The binder, a nanobody, covered a surface of the target made up of several strands, neighboring loops and a helix, with both nonpolar and acidic side chains. The target was a non-specific serine/threonine protein kinase from Actinomycetes. All structures and outcomes described here were computed, with no experimental measurements behind them.

Target sequence: MLVDTATDDVDGLAVWDWAEGCELPGGTFAIERLGVGHRCETWLVWSVRLWAPAVLKAARPHQIHHPRAVKSLRRETAALAGNLHPALPRLLADGTDGTDGTDGTDDPIPHILVEYVDGPSLADELEDNGLLTVPETANLGAQLLPALMALHSRELAHLDVKPENVVLRDSRPVLIDFGSTRRIGSEQPAGHPVGTEGYASPAQEACEPVSAEMDLYSLGRTLAEACGELPDGLRFLLDPHPTAQRALTALADAAGELRPWPAWLRA

Starting nanobody sequence: QVQLQESGGGLVQPGGSLRLSCAASGFFLRFYHLRWYRQAPGEEREFVAFIESSGGKTNYADSVKGRFTISRDNGKNTLYLQMNSLKPEDTAVYFCVARTNYKPKSWGQGTQVTVSS

Here is the predicted structure of the unmutated complex.
């Protein structure tokens, strides 16, 4: 059942009633709904083609014909396409044009399929085991920052960097949940800043146009939480206009690693 | 709809044992990292134990190490906390918590454990 609406009243609008084991777009089978956004739902699924769990993001029932739902999904594919960095999840399928490679049936639901990243979050690690050392924190930052820089080079910002969105797969970080991703320079929704309180920059909370610096600030807040307090060399991440190149150098220095490779490579 | 329901609490003498259960419905427990928390009256909520979604890694608060064991049975969609050598300091409401990436934590309603002579 679809309900046409001009607003984002998610609680009053249709969602898919997919039961466990139901066949979903892209040759996948439903495990459970993970979340509902304004235009799309996020599902944990089993992919027969991949023989693996995955994350499906699909347009909501009332949004399957709306161009903005497809546009939102295409921002996420643009962010993840090309496997730009190991700290980003892999894009596994792009079904935004209705072709999913299975049978091309007659009522396609716009969707994308993204790697399910298994492991505890950084938030879980901090809650369970306490603070990281400064070198450990800097090493996480040194991996996450180039991933963000790759995203920014495509004129996209993640806009929701926080410990809950950093998954530690075998102790290496992977940034997840690209549902807040926006084009750099675009306007945020009036009165509804994107992101999470406590990690969003003052500019982001003020609904200023999207910028790469917003992700650097959120990274800085994330790292500060991970180690308790940023060392002096990294505090500039919380300034209005830090540069990514300065940040990369500062993180490498704080990690205590020397060229050509970090000490853990021999461990 | 995701739901967690604790059971197995009660009154026990110091040195005794209890086994708490947390039954999950509405999701595959296998994909969830699971925790027990506890809260004594007038106190803040305290971490007790963690078991990751794969079942391989567990962690415990220092105050319960060696006495408590967290486990999971994904076939029964149930989380357990075996509590041995109970002390009056263990008196609290115990909550199970489930979290998978992409979703906020899901909390149970809590079950009371009272360790008293």
């Amino acid at each position: 059942m679809l309900v046409d609406t001009a607003t984002d009243d998610v609680d009053g609008l249709a969602v898919w009633d997919w039961a466990e084991g139901c066949e979903l777009p892209g040759g996948t089978f439903a495990i459970e709904r993970l979340g509902v956004g304004h235009r799309c739902e996020t599902w944990l699924v089993w992919s027969v083609r991949l023989w693996a769990p995955a994350v499906l993001k699909a347009a909501r029932p009332h949004q399957i014909h709306h161009p903005r739902a497809v546009k939102s999904l295409r921002r996420e594919t643009a962010a993840l396409a090309g496997n730009l960095h190991p700290a980003l999840p892999r894009l596994l399928a792009d079904g935004t044009d209705g072709t999913d490679g299975t049978d091309g049936t007659d009522d396609p639901i716009p969707h994308i399929l993204v790697e399910y990243v298994d492991g505890p979050s950084l938030a879980d690690e901090l809650e369970d085991n306490g603070l990281l050392t400064v070198p450990e924190t800097a090493n996480l930052g040194a991996q996450l920052l180039p991933a963000l820089m790759a995203l920014h080079s495509r004129e996209l910002a993640h806009l929701d960097v926080k410990p809950e969105n950093v998954v530690l797969r075998d102790s290496r970080p992977v940034l997840i949940d690209f549902g807040s991703t926006r084009r750099i320079g675009s306007e945020q929704p009036a009165g509804h800043p994107v992101g999470t309180e406590g990690y969003a920059s003052p500019a982001q909370e003020a609904c200023e146009p999207v910028s790469a610096e917003m992700d650097l600030y959120s990274l800085g807040r994330t790292l500060a939480e991970a180690c308790g307090e940023l060392p002096d060399g990294l505090r500039f991440l919380l300034d209005p206009h830090p540069t990514a190149q300065r940040a990369l150098t500062a993180l490498a220095d704080a990690a205590g690693e020397l060229r050509p490779w970090p000490a853990w490579l021999r461990a | 709809q995701v739901q967690l329901q604790e059971s197995g609490g009660g009154l026990v003498q110091p040195g005794g044992s209890l086994r708490l259960s947390c039954a999950a419905s509405g999701f595959f427990l296998r994909f969830y990292h699971l925790r027990w928390y506890r809260q004594a009256p007038g106190e803040e909520r305290e971490f007790v134990a963690f078991i990751e979604s794969s079942g391989g890694k567990t962690n415990y608060a220092d105050s319960v190490k060696g006495r408590f064991t967290i486990s999971r049975d994904n076939g029964k969609n149930t989380l357990y906390l075996q509590m041995n050598s109970l002390k009056p300091e263990d008196t609290a409401v115990y909550f199970c918590v489930a979290r998978t990436n992409y979703k906020p934590k899901s909390w149970g309603q809590g079950t009371q454990v009272t360790v008293s002579s």

Residues were numbered sequentially along each chain, not by an antibody scheme. Each candidate was made by swapping binder residues in the best design so far.

Modeling suggested that, upon F28S+H33N in CDR1, the binder roughly retained its affinity, and the starting design was kept. F28 had rested against target E20 and I31, whereas serine found no lasting partner. N33 preserved the histidine's hydrogen bond to the backbone of target G119 but not its packing on G119 and P120, and binder F31 lost contact with target Y116. These packing contacts appeared dispensable.

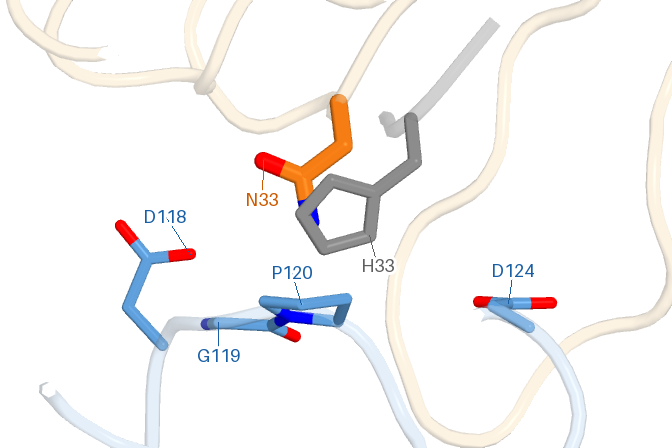
H33N is shown with the old side chain in gray, the new one in orange, and target D118, G119, P120 and D124 in blue. Dashes in these pictures mark polar contacts in a single prediction; only those that persist from model to model count as bonds in the text.

In the predictions, R35L rendered the binder less sticky toward the target, and it was dropped. This CDR1 arginine had formed salt bridges with D124 and D128 on the target helix, while leucine only grazed D128. Binder R99 gained a bridge to target D128, but that apparently could not make up for removing a positive charge beside the acidic helix.

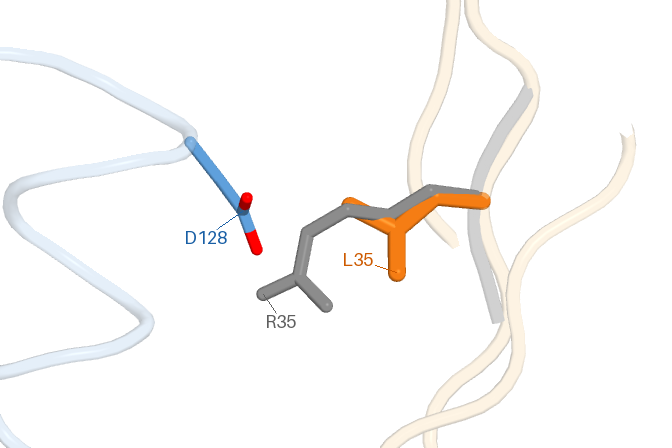
R35L is shown near target D128, with the old binder laid onto the new pose.

R35N+K103I was predicted to leave the binder far less potent at binding than the best design so far. Besides removing R35, this candidate replaced a CDR3 lysine that had paired with target E32 and lain against L34. The binder could not be placed reliably, so its new contacts were unknown. Losing charge pairs at separate sites was a plausible cause, although neither swap was isolated.

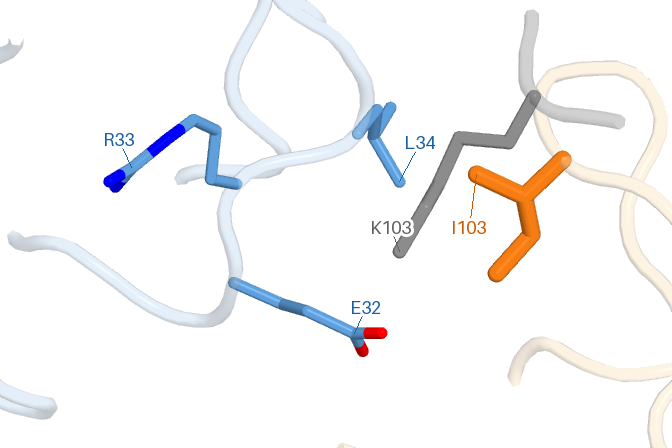
K103I is shown with target E32, R33 and L34.

Adding F28K+Y102Q was expected to make binding much weaker, and no dependable complex emerged. Y102 in CDR3 had nestled among target L34, V55, I176 and D177, a largely nonpolar patch that suits an aromatic ring better than a polar amide. The earlier tolerance of serine at binder position 28 cast suspicion on Y102Q, but harm from the new lysine could not be excluded.

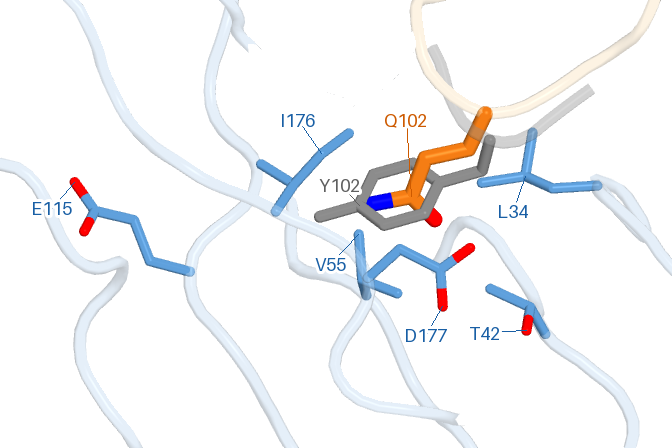
Y102Q is shown with target L34, T42, V55, E115, I176 and D177.

Upon F31Y, the binder lost much of its modeled affinity. The CDR1 phenylalanine had sat against target I31, L44, P53 and Y116, whereas the tyrosine version yielded no trustworthy binding mode. Since tyrosine adds only a hydroxyl, this hydrophobic site probably lacked either the room or a hydrogen-bonding partner for it.

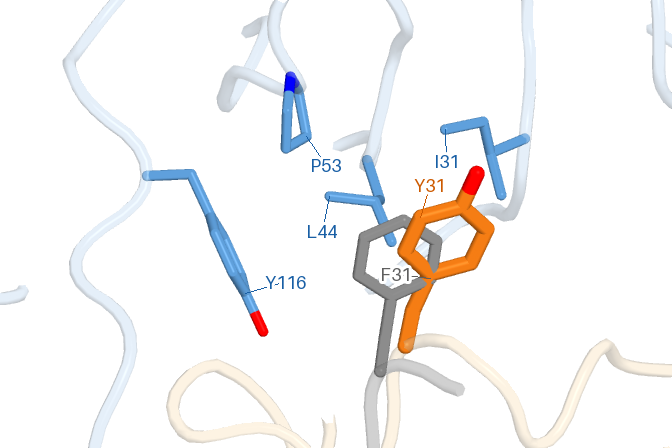
F31Y is shown with target I31, L44, P53 and Y116.

F27H rendered the binder neither more nor less sticky in the calculations and was not adopted. In CDR1, F27 had only brushed target E32. Histidine packed against that residue, but the closer contact brought no evident benefit.

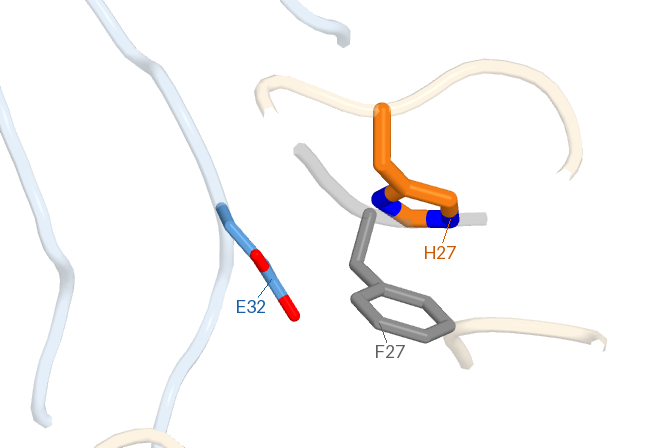
F27H is shown beside target E32.

F28S+S54D made for a less potent binder, by prediction, than the starting design. S28 gave up the contacts with target E20 and I31 and merely skimmed E32, while binder position 54, in CDR2, made no stable contact before or after. Binder H33 gained a hydrogen bond to target D118, and binder F31 again parted from target Y116. Because F28S had been tolerated alongside H33N, the added negative charge may have been unfavorable near this acidic surface, though no direct contact showed it.

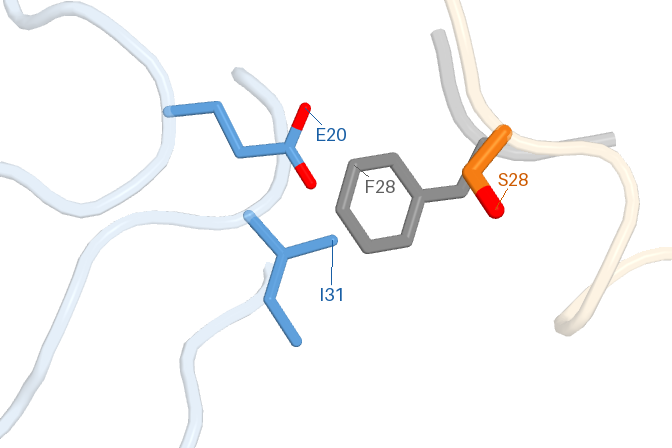
F28S is shown with target E20 and I31.

Adding S53H+R99K left predicted binding essentially no different, and neither swap was kept. In CDR2, H53 maintained the serine's hydrogen bond to target D118 and also leaned on that residue. In CDR3, R99 had formed a salt bridge with target D124, whereas K99 lay against D124 and bridged to target E164 instead. The exchange of acidic partners seemed roughly even.

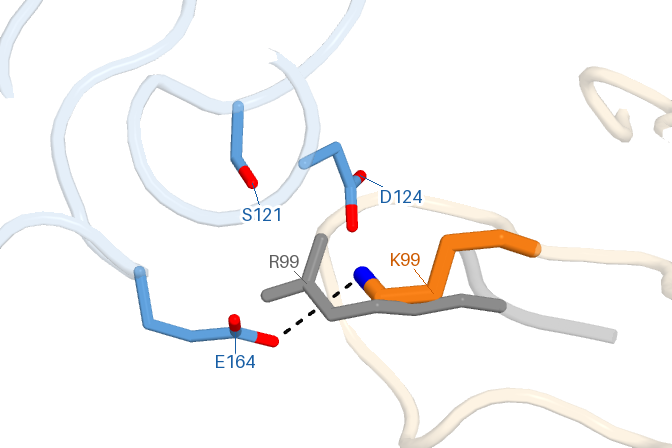
R99K is shown with target S121, D124 and E164.

Modeling indicated that the binder retained its affinity upon S53G, so the starting design remained the best so far. Glycine lost the hydrogen bond to target D118 and put nothing in its place. That bond probably contributed little, as is common where water can substitute for a polar partner.

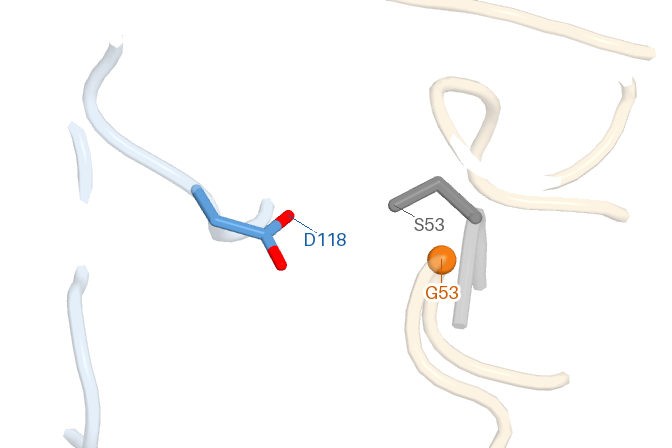
S53G is shown beside target D118.

K105R rendered the binder far stickier toward the target in the predictions, and this candidate became the best design so far. The CDR3 lysine had paired only with target E127. Arginine packed against E127 and formed salt bridges with D124, E127 and D128, probably because its broad guanidinium group can engage several neighboring carboxylates at once. Hydrogen bonds also appeared from binder H33 to target D118 and from binder framework residue Y37 to the backbone of target E127.

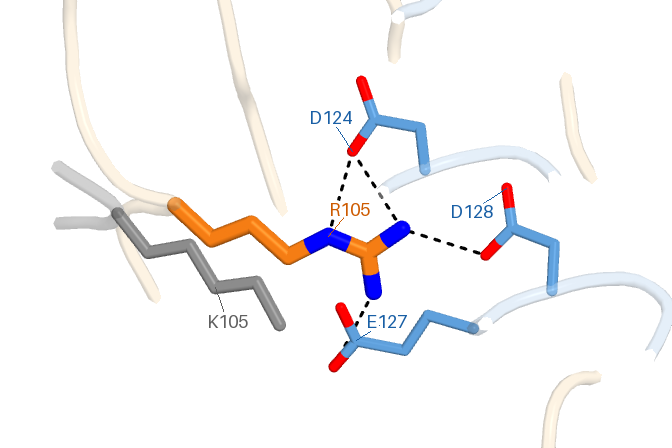
K105R is shown with target D124, E127 and D128.

Relative to that design, R99K+N101A was predicted to render the binder more potent at binding, and both swaps were carried forward. K99 kept the salt bridge to target D124 but lost a hydrogen bond to S121. A101 still touched target V167 but gave up the asparagine's hydrogen bonds to the V117 and G119 backbone. Meanwhile, binder Y102 gained packing on target Y116 and its own bond to the V117 backbone, while binder H33 and R35 released target P120 and D124, respectively. The smaller alanine may have let the tyrosine settle more favorably, but the credit could not be divided between the swaps.

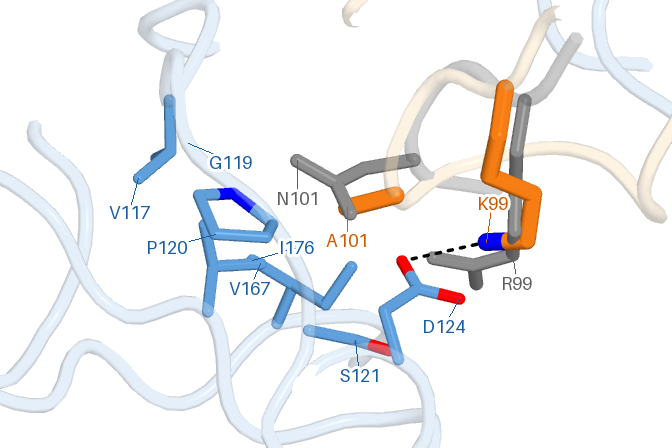
R99K+N101A is shown with target V117, G119, P120, S121, D124, V167 and I176.

Adding E52S+T100N made no appreciable difference to computed binding, and the pair was set aside. Neither glutamate nor serine at CDR2 position 52 engaged the target steadily. In CDR3, N100 formed a hydrogen bond with target Y116, which the threonine had scarcely reached, yet no advantage followed.

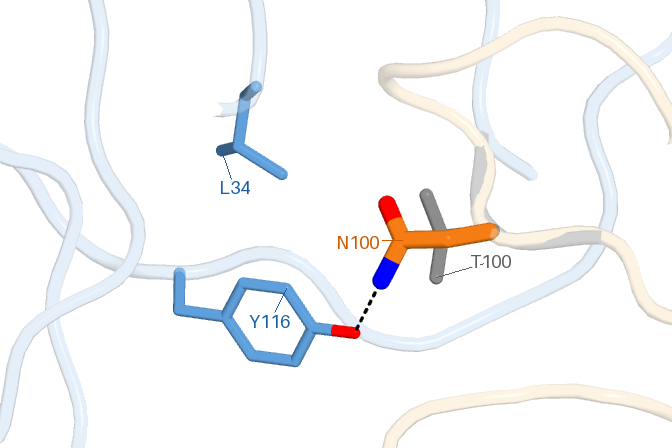
T100N, from the E52S+T100N candidate, is shown with target L34 and Y116.

Upon T100N alone, the binder's modeled affinity stayed about level, and threonine was retained. This time the asparagine made only glancing contact with target L34 and Y116. The hydrogen bond seen in the previous candidate did not recur, suggesting that it was marginal.

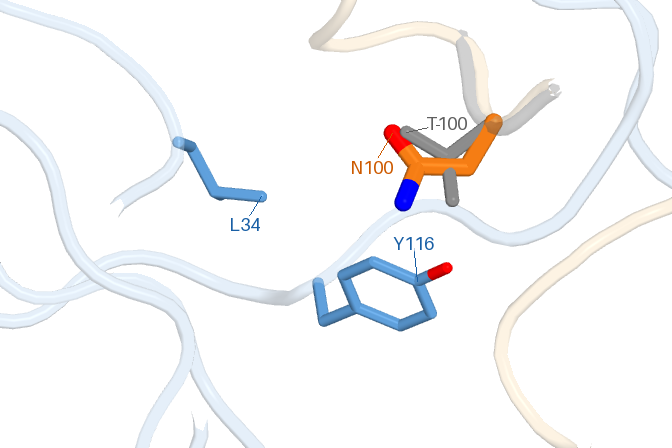
T100N alone is shown with target L34 and Y116.

A101P+R105K rendered the binder far less sticky in the calculations and was discarded. Proline touched target V167 as alanine had, but K105 paired only with target E127, forfeiting the bridges to D124 and D128. Binder H33 regained contact with target P120, while the H33 and Y37 hydrogen bonds that had arrived with the arginine disappeared. Undoing K105R probably explained much of the loss, although proline may also have strained CDR3.

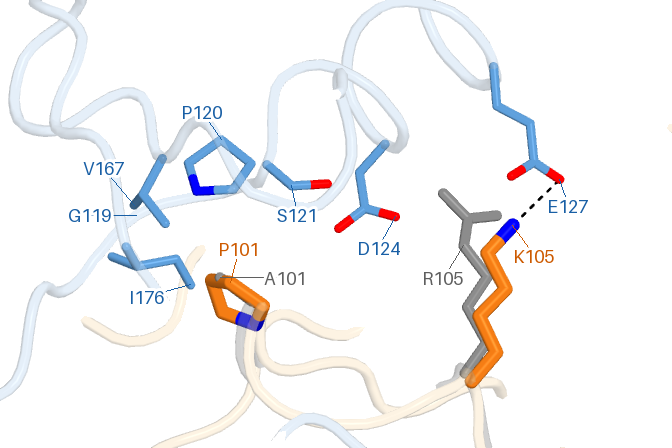
A101P+R105K is shown with target G119, P120, S121, D124, E127, V167 and I176.

F28A+H33L was predicted to leave the binder about as potent as the best design so far, which stayed in place. A28 no longer reached target E20 or I31, and binder F31 lost contact with target Y116. L33 rested on target G119 and P120 without the histidine's hydrogen bonds to D118 and the G119 backbone. As with F28S+H33N, neither original side chain seemed essential.

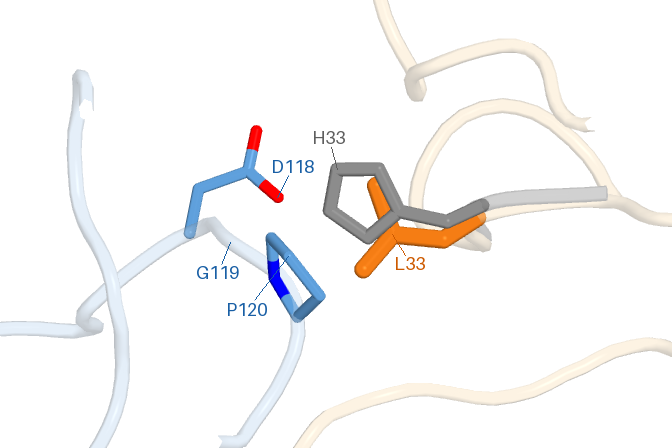
H33L is shown with target D118, G119 and P120.

Adding Y102F+K103I was expected to weaken binding greatly, and the binder's placement became too uncertain to assign contacts. Phenylalanine kept the ring that had lain against target L34, V55, Y116 and I176, but lacked the hydroxyl that presumably bonded to the V117 backbone. Isoleucine could not reproduce the lysine's salt bridge with target E32. Both candidates containing K103I fared very poorly, which implicated that swap, but each also carried another potentially damaging change.

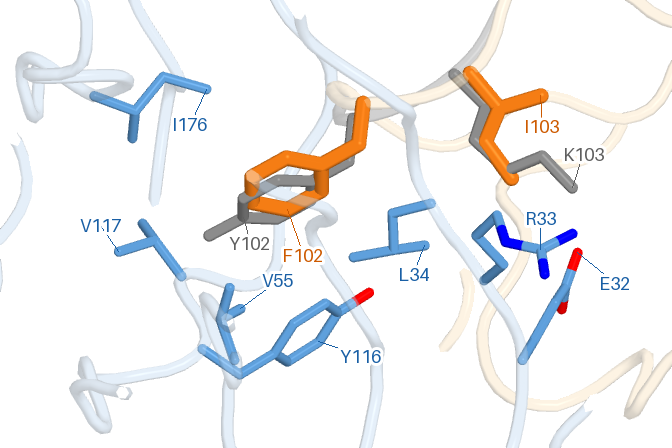
Y102F+K103I is shown with target E32, R33, L34, V55, Y116, V117 and I176.

The best design overall carried R99K+N101A+K105R. It had a confidently modeled interface and was predicted to bind far better than the starting nanobody.

Final sequence: QVQLQESGGGLVQPGGSLRLSCAASGFFLRFYHLRWYRQAPGEEREFVAFIESSGGKTNYADSVKGRFTISRDNGKNTLYLQMNSLKPEDTAVYFCVAKTAYKPRSWGQGTQVTVSS

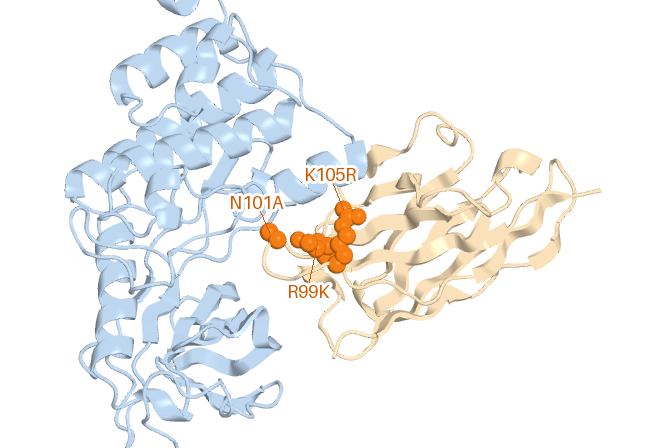
The whole final complex is shown with the target in pale blue, the binder in pale orange, and the side chains that differ from the start as orange spheres.

Taken together, the predictions favored a binder that met the target's acidic helix, at D124, E127 and D128, with positive charge. Arginine at binder position 105 gave the clearest gain, arginine was preferred to leucine at 35, and position 99 accepted either lysine or arginine. On the target's nonpolar patches, they favored phenylalanine at binder position 31. With less certainty, because the swaps came in pairs, they also favored tyrosine at 102, a small alanine at 101 together with K99, and lysine at 103 facing target E32.

Binder positions 27, 28, 33, 52, 53 and 100 each tolerated some change without predicted benefit, and an extra hydrogen bond was not in itself an improvement. The changes the predictions argued against were removing positive charge opposite the helix, adding a hydroxyl to binder F31 and, more tentatively, disturbing binder Y102 and K103 or placing an acidic side chain at position 54.